Target, a KOW domain-containing protein from Syntrophotalea carbinolica: MISPTKEDHDKFYSGKADDRIQFVINDGVRIIRGPNAGKVGAVISLQAVNPETTYLVELGDGSGDIDVPQSNLELIAPPE

Starting antibody Fv: VH: QVQLKQSGAELVRPGASVKLSCKASGYTFTNYFTNWLKKRPGQGLEWIARILPEFDLTYYNENFKDKATLTAEKSSSNVYMQLSSLTSEDSAVYFCAREGGPGEPGLHRTLVVWGTGTTVTVSS VL: DIVMTQSQKFMSTSGGDRVSITCKTSQNSRRGVAWFQQKPGQSPKLLIYSASNRYTGVSDRFTGSGSGTEFIFTISYAQSEDLADYFCHQSFGIDSTFGAGTKLELK

Modelled complex:
Amino acid sequence: MISPTKEDHDKFYSGKADDRIQFVINDGVRIIRGPNAGKVGAVISLQAVNPETTYLVELGDGSGDIDVPQSNLELIAPPE
Amino acid sequence: QVQLKQSGAELVRPGASVKLSCKASGYTFTNYFTNWLKKRPGQGLEWIARILPEFDLTYYNENFKDKATLTAEKSSSNVYMQLSSLTSEDSAVYFCAREGGPGEPGLHRTLVVWGTGTTVTVSS
Amino acid sequence: DIVMTQSQKFMSTSGGDRVSITCKTSQNSRRGVAWFQQKPGQSPKLLIYSASNRYTGVSDRFTGSGSGTEFIFTISYAQSEDLADYFCHQSFGIDSTFGAGTKLELK
């Protein structure tokens, strides 16, 4: 497990997504796999970059914040 | 227990610079964003900038990037904001405020803990 | 920048009444807004975050609602200690922005 570097955090907090860090601060997401599949939320922190990029996601139903691997997330369109 | 203590009032001359301090206590301040905000009478708050000391990351409101510079001193748990080239428009109360972070689910990007404010008066 | 509009600069209460303050945002916000109380000479205090969640220790007389671009802050029955400035705040994206505030006065 490798902690994010300063450059990784800067991409995340400045909104500069790339192939490794595909989600950035405040992105709206849907969880597509795992025990929370179907839930939506907002990406609020970058937790890890290896072996897979992992985010803290604030769930929209108010049930709390959870760690979600990047492969379990799908970007959703901004609300209208 | 968790506190942000700000430095005292400043009376400064036009064209000078001033450095304001914000001392964190009761938490590991390097893990949290600290923000600086400007309040003038009869006007809303303006966000100036924020700093995450753990990674030495700073982000500025475009309107303030030539006015304000944020630094942090990890050993003393201080965040500083230097204001340069002061004019009467810079006379205001300046607040520091900490965002939510580790152990505070749902409070990220929310300004949870506020400093007491520092009044800066630029003389005419 | 996301513009935060509080259309009422002042509101009056005789005590015991319901007070509602609206905050309109220039862009849709998934995270909603936060609501703050500020009394003269004091720092702002967080009351509501994420549109409707009360911060720890905040009276249940304070509620927040709304979504998208329109958010409402309500005091269910106003008391003398509620006389203060109230403003909304959003932190969508990189910048954060504030409403101009609404001053609640006794009349």

The site spans a helical stretch of the target (Lys6, His9, Asp10, Tyr13, Ser14), strand residues including Asn26, Asp27, Ile44 and Glu58, and loops including the tail at Pro78 to Glu80. At the start, the heavy chain covers most of the helical stretch, while the light chain reaches Ser14, Asn26, Glu58 and the tail. Residues are numbered sequentially along each chain, not by an antibody scheme.

However plausible they look, all the structures and binding effects here are computed, not measured.

## Candidate 1

What does heavy-chain L57M do to the starting design?

Prediction: It comes out behind, and the model cannot place the antibody with confidence. Leu57, in CDR-H2, rests against the target's Lys6, His9 and Asp10. Methionine is also hydrophobic, but its longer, more flexible side chain may fit this surface less snugly. Leucine stays.

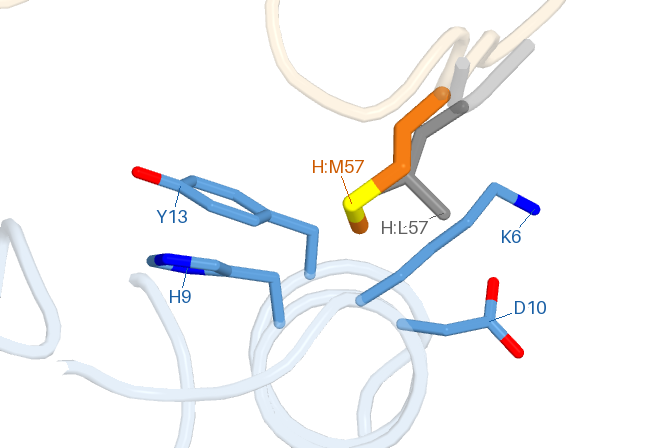
Heavy-chain L57M beside target Lys6, His9, Asp10 and Tyr13, with the old side chain gray, the new one orange and target residues blue. The close-ups each come from a single predicted structure, whose polar contacts are dashed; only those that persist from model to model count as bonds in the text.

## Candidate 2

How does heavy-chain R109Q fare with light-chain F92S and G93R?

Prediction: Far ahead, and this becomes the working design. In CDR-H3, Arg109 only grazed the target's Ile25 and Asn26; Gln109 sits against both and hydrogen-bonds to Asn26. In CDR-L3, Ser92 largely gives up phenylalanine's contact with Asn26. Gly93 hardly reached the target, whereas Arg93 lies along Val24 and Ile25 and forms a salt bridge with Asp27.

The new contacts plausibly outweigh the losses, which include heavy-chain Asp56's salt bridge to target Lys6, but no single mutation can claim the gain.

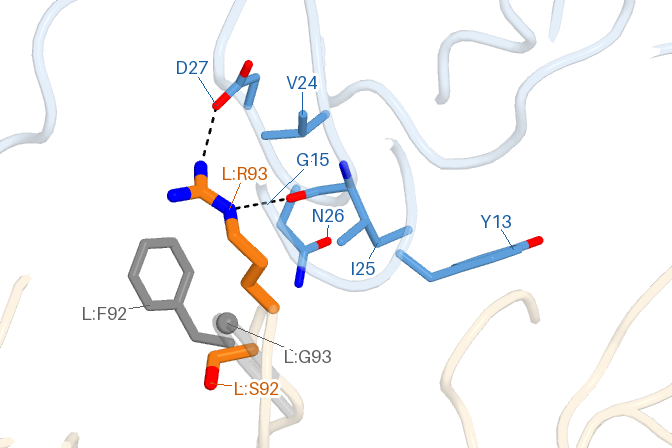
Light-chain G93R and F92S near target Val24, Ile25, Asn26 and Asp27.

## Candidate 3

What happens with heavy-chain L57P and P105I?

Prediction: The pair falls far behind, with no reliable binding pose. Proline could shrink Leu57's footprint on the target helix and distort CDR-H2. Pro105 only brushes target Asp65, but replacing it might loosen CDR-H3. Either could be responsible.

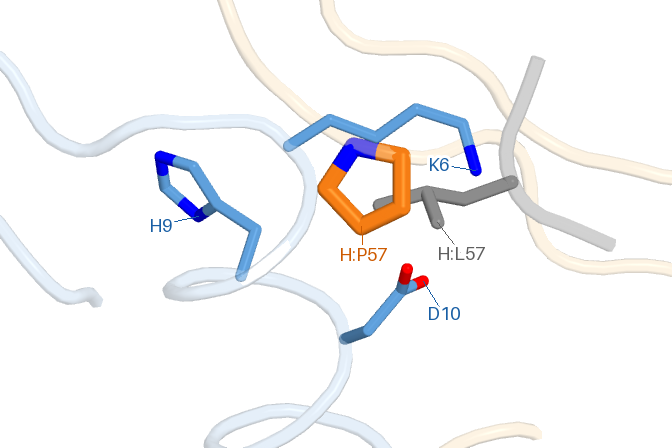
Heavy-chain L57P beside target Lys6, His9 and Asp10.

## Candidate 4

Where do heavy-chain P102E and light-chain R31H leave the design?

Prediction: Ahead, so both join the working design. Position 102, in CDR-H3, has no lasting target contact before or after. In CDR-L1, Arg31's salt bridge to target Glu58 gives way to His31 lying against Asn26 and hydrogen-bonding to its backbone.

Elsewhere, heavy-chain Phe55 reaches target Tyr13, and Asp56 recovers its salt bridge to Lys6. The whole antibody may be seated better, though either mutation could cause that.

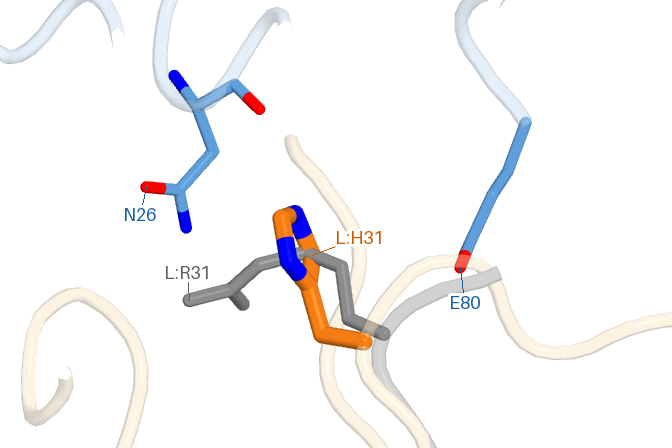
Light-chain R31H near target Asn26 and Glu80, with the earlier binder superimposed on the new pose.

## Candidate 5

What is the effect of heavy-chain F55V with L57P?

Prediction: Predicted binding is sharply reduced, and the placement becomes uncertain. Phe55 covers the target's His9 and Tyr13, while Leu57 covers Lys6, His9 and Asp10. Shortening both probably strips away much of the hydrophobic surface facing the helix. Neither is kept.

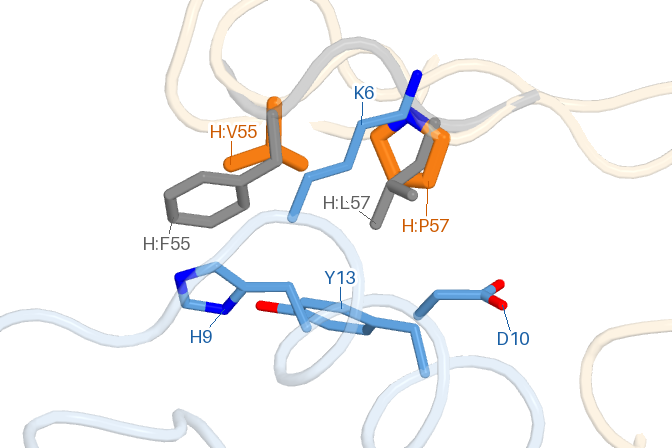
Heavy-chain F55V and L57P, overlaid on the earlier pose beside target Lys6, His9, Asp10 and Tyr13.

## Candidate 6

How do heavy-chain D56Y and G106E perform with light-chain R93F?

Prediction: They trail by a wide margin, without a trustworthy pose. Aromatic rings cannot reproduce the salt bridges from Asp56 to target Lys6 or Arg93 to target Asp27. Gly106, in CDR-H3, hydrogen-bonds through its backbone to target Glu58, so a glutamate there might bring like charges together.

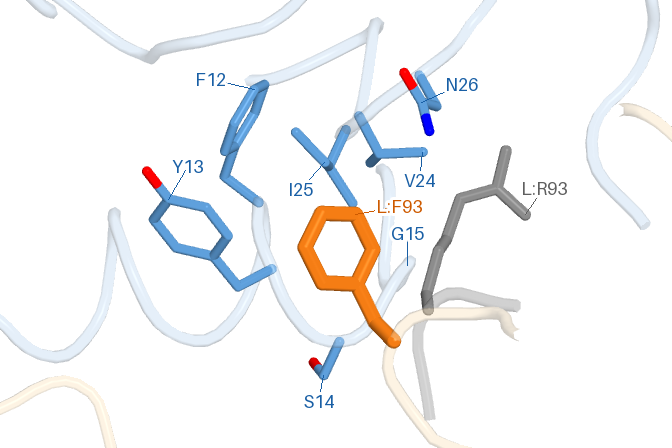
Light-chain R93F, overlaid on the earlier pose near target Ser14, Gly15, Val24 and Ile25.

## Candidate 7

Does heavy-chain Q109N change anything?

Prediction: Yes, it comes out behind. Gln109 hydrogen-bonds to target Asn26, which Asn109 scarcely reaches. Light-chain Arg93 also loses contact with target Gly15. Asparagine offers the same amide on a side chain one carbon shorter, so reach seems to matter. Glutamine stays.

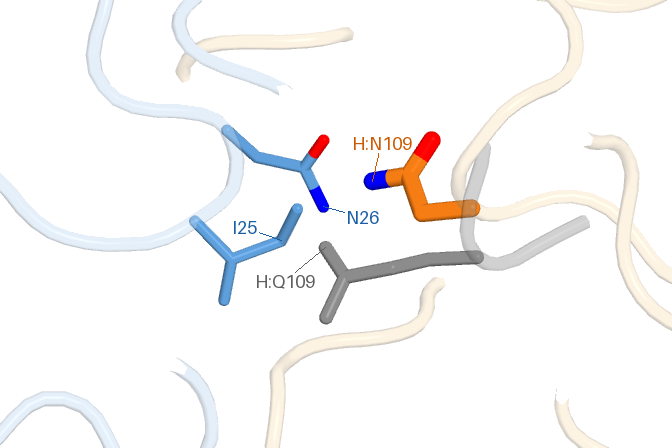
Heavy-chain Q109N beside target Ile25 and Asn26.

## Candidate 8

What about heavy-chain F55T and G106R with light-chain S29Y?

Prediction: This candidate lands far behind and has no dependable pose. Threonine lacks the ring that Phe55 lays against target His9 and Tyr13. Arginine at 106 could in principle pair with target Glu58, but may crowd glycine's close backbone approach. Ser29, in CDR-L1, had no consistent contact to lose.

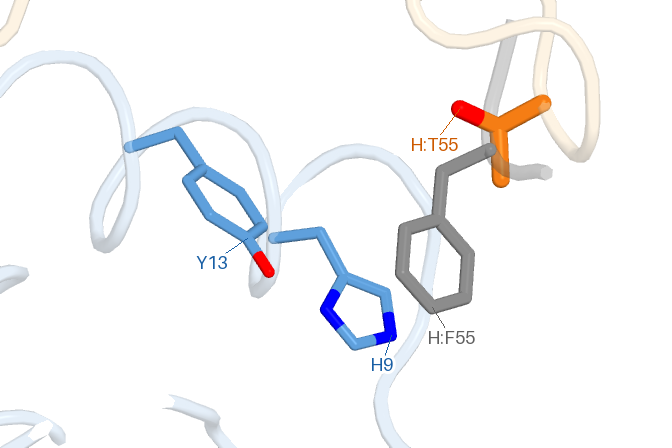
Heavy-chain F55T, overlaid on the earlier pose beside target His9 and Tyr13.

## Candidate 9

How does heavy-chain L57I work with light-chain R30G and H31Y?

Prediction: Predicted binding is greatly reduced, and the pose is unclear. Isoleucine branches nearer the backbone than leucine, which may spoil the fit against the helix. Glycine removes the side chain with which Arg30 pairs with target Asp27 and touches Pro78. Tyrosine puts a larger ring where His31 meets Asn26. Their effects cannot be separated here.

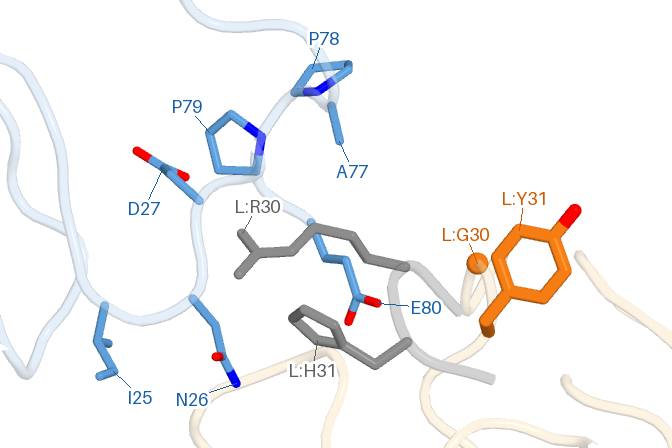
Light-chain R30G and H31Y, overlaid on the earlier pose near target Asn26, Asp27 and Pro78.

## Candidate 10

What follows from heavy-chain F55Y and light-chain R30L?

Prediction: The working design stays ahead. Tyr55 keeps the contact with target His9 but loses Tyr13. Leu30 lies against target Pro78 and Pro79, but cannot form the salt bridge to Asp27. The extra proline contact apparently does not make up for the combined losses.

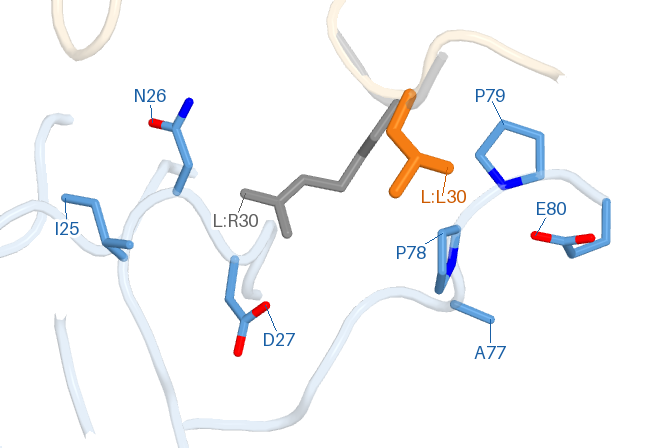
Light-chain R30L near target Asp27, Pro78 and Pro79.

## Candidate 11

Where do heavy-chain D56T and Y59V rank with light-chain S92T?

Prediction: Far behind, with no convincing placement. Threonine lacks Asp56's charge for target Lys6. Tyr59, in CDR-H2, hydrogen-bonds to target Asp10 and rests against Tyr13 and Ser14; valine has neither its hydroxyl nor its reach. Ser92 had no stable contact, making the heavy-chain mutations the likelier cause.

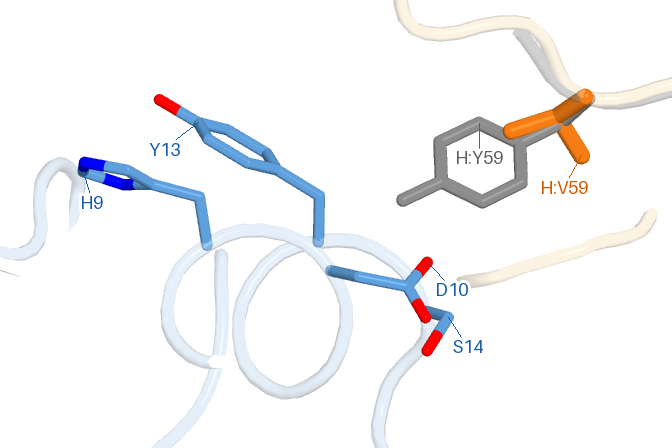
Heavy-chain Y59V, overlaid on the earlier pose beside target Asp10, Tyr13 and Ser14.

## Candidate 12

What comes of light-chain H31Y, S92F and R93K?

Prediction: Predicted binding is essentially unchanged, and the mutations are not carried forward. Tyr31 meets target Asn26 as histidine did, backbone hydrogen bond included, and position 92 still makes no sustained contact. Lys93 retains Gly15 but loses arginine's contacts with Ser14, Val24, Ile25 and Asp27. Heavy-chain Leu57 picks up target Tyr13.

Arginine therefore looks dispensable at 93, and H31Y alone is unlikely to explain candidate 9.

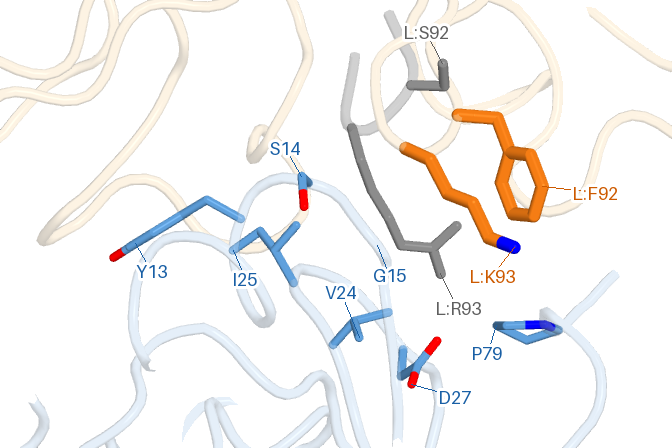
Light-chain R93K and S92F near target Ser14, Gly15, Val24, Ile25 and Asp27.

## Candidate 13

How do heavy-chain D56N and H108Y fare with light-chain R30K?

Prediction: They come out far behind. Asn56 keeps the backbone hydrogen bond to target Lys6 but loses the salt bridge. Tyr108, in CDR-H3, sits against target Ile44 as histidine did. Lys30 still pairs with Asp27 but lets go of Pro78. These modest changes do not fully explain so large a drop, especially as candidate 2 advanced despite losing the same salt bridge.

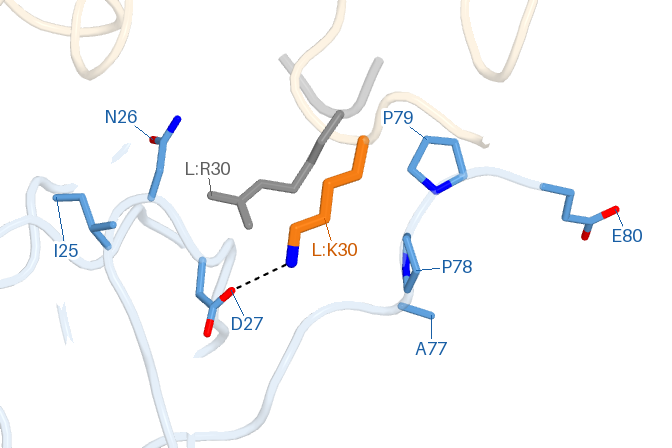
Light-chain R30K near target Asp27 and Pro78.

## Candidate 14

What does heavy-chain L57M do in the current working design?

Prediction: It falls far behind, again leaving the pose unresolved. Leu57 still rests on target Lys6, His9 and Asp10. Methionine has now lost on its own in two backgrounds, suggesting that this spot needs leucine's shape as well as its hydrophobicity.

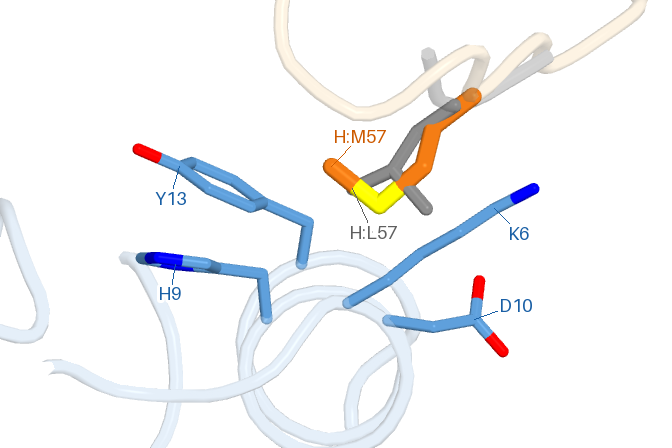
Heavy-chain L57M beside target Lys6, His9, Asp10 and Tyr13.

## Candidate 15

What is the effect of light-chain R93N?

Prediction: Predicted binding is improved, and the mutation is kept. Asn93 holds on to target Ser14 and Gly15 while giving up Val24, Ile25 and the Asp27 salt bridge. Meanwhile, heavy-chain Arg50 and Tyr59 gain hydrogen bonds to the backbone of target Tyr13 and Asp10, respectively, and Leu57 reaches Tyr13. The smaller residue may let the heavy chain settle closer to the helix.

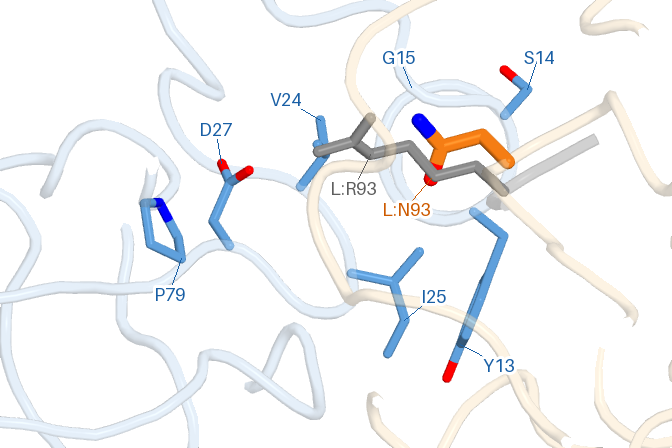
Light-chain R93N near target Ser14, Gly15, Val24, Ile25 and Asp27.

## What this target wants

Candidate 15 is the best design overall, with a confidently modelled interface and predicted binding far ahead of the start. It carries heavy-chain P102E and R109Q, plus light-chain R31H, F92S and G93N.

Final sequence: VH: QVQLKQSGAELVRPGASVKLSCKASGYTFTNYFTNWLKKRPGQGLEWIARILPEFDLTYYNENFKDKATLTAEKSSSNVYMQLSSLTSEDSAVYFCAREGGEGEPGLHQTLVVWGTGTTVTVSS VL: DIVMTQSQKFMSTSGGDRVSITCKTSQNSRHGVAWFQQKPGQSPKLLIYSASNRYTGVSDRFTGSGSGTEFIFTISYAQSEDLADYFCHQSSNIDSTFGAGTKLELK

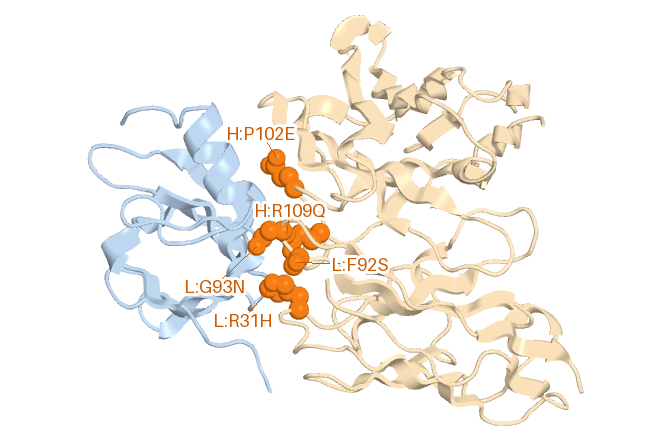
The final complex, with the target pale blue, the binder pale orange and side chains that differ from the start as orange spheres.

The predictions favor a closely fitted heavy chain on the target's helix: Phe55 against His9 and Tyr13, acidic Asp56 at Lys6, Leu57 along the surface and Tyr59 hydrogen-bonding to Asp10. Heavy-chain Phe33, Arg50 and Leu52 also surround Tyr13. The evidence is most direct for Leu57, since the others were changed only in combinations or not at all.

In CDR-H3, they favor glutamine's reach from 109 to target Asn26, with Gly106 at Glu58 and His108 on Ile44. In the light chain, they favor Arg30 spanning target Asp27 and Pro78, histidine or possibly tyrosine at 31 against Asn26, and compact, polar Asn93 beside Ser14 and Gly15. Position 92 looks tolerant.

They argue against even conservative swaps at heavy-chain 55 to 57, shortening Gln109, or adding bulk at Gly106. Nor do they reward every salt bridge: those from light-chain 31 and 93 were both lost in candidates that came out ahead.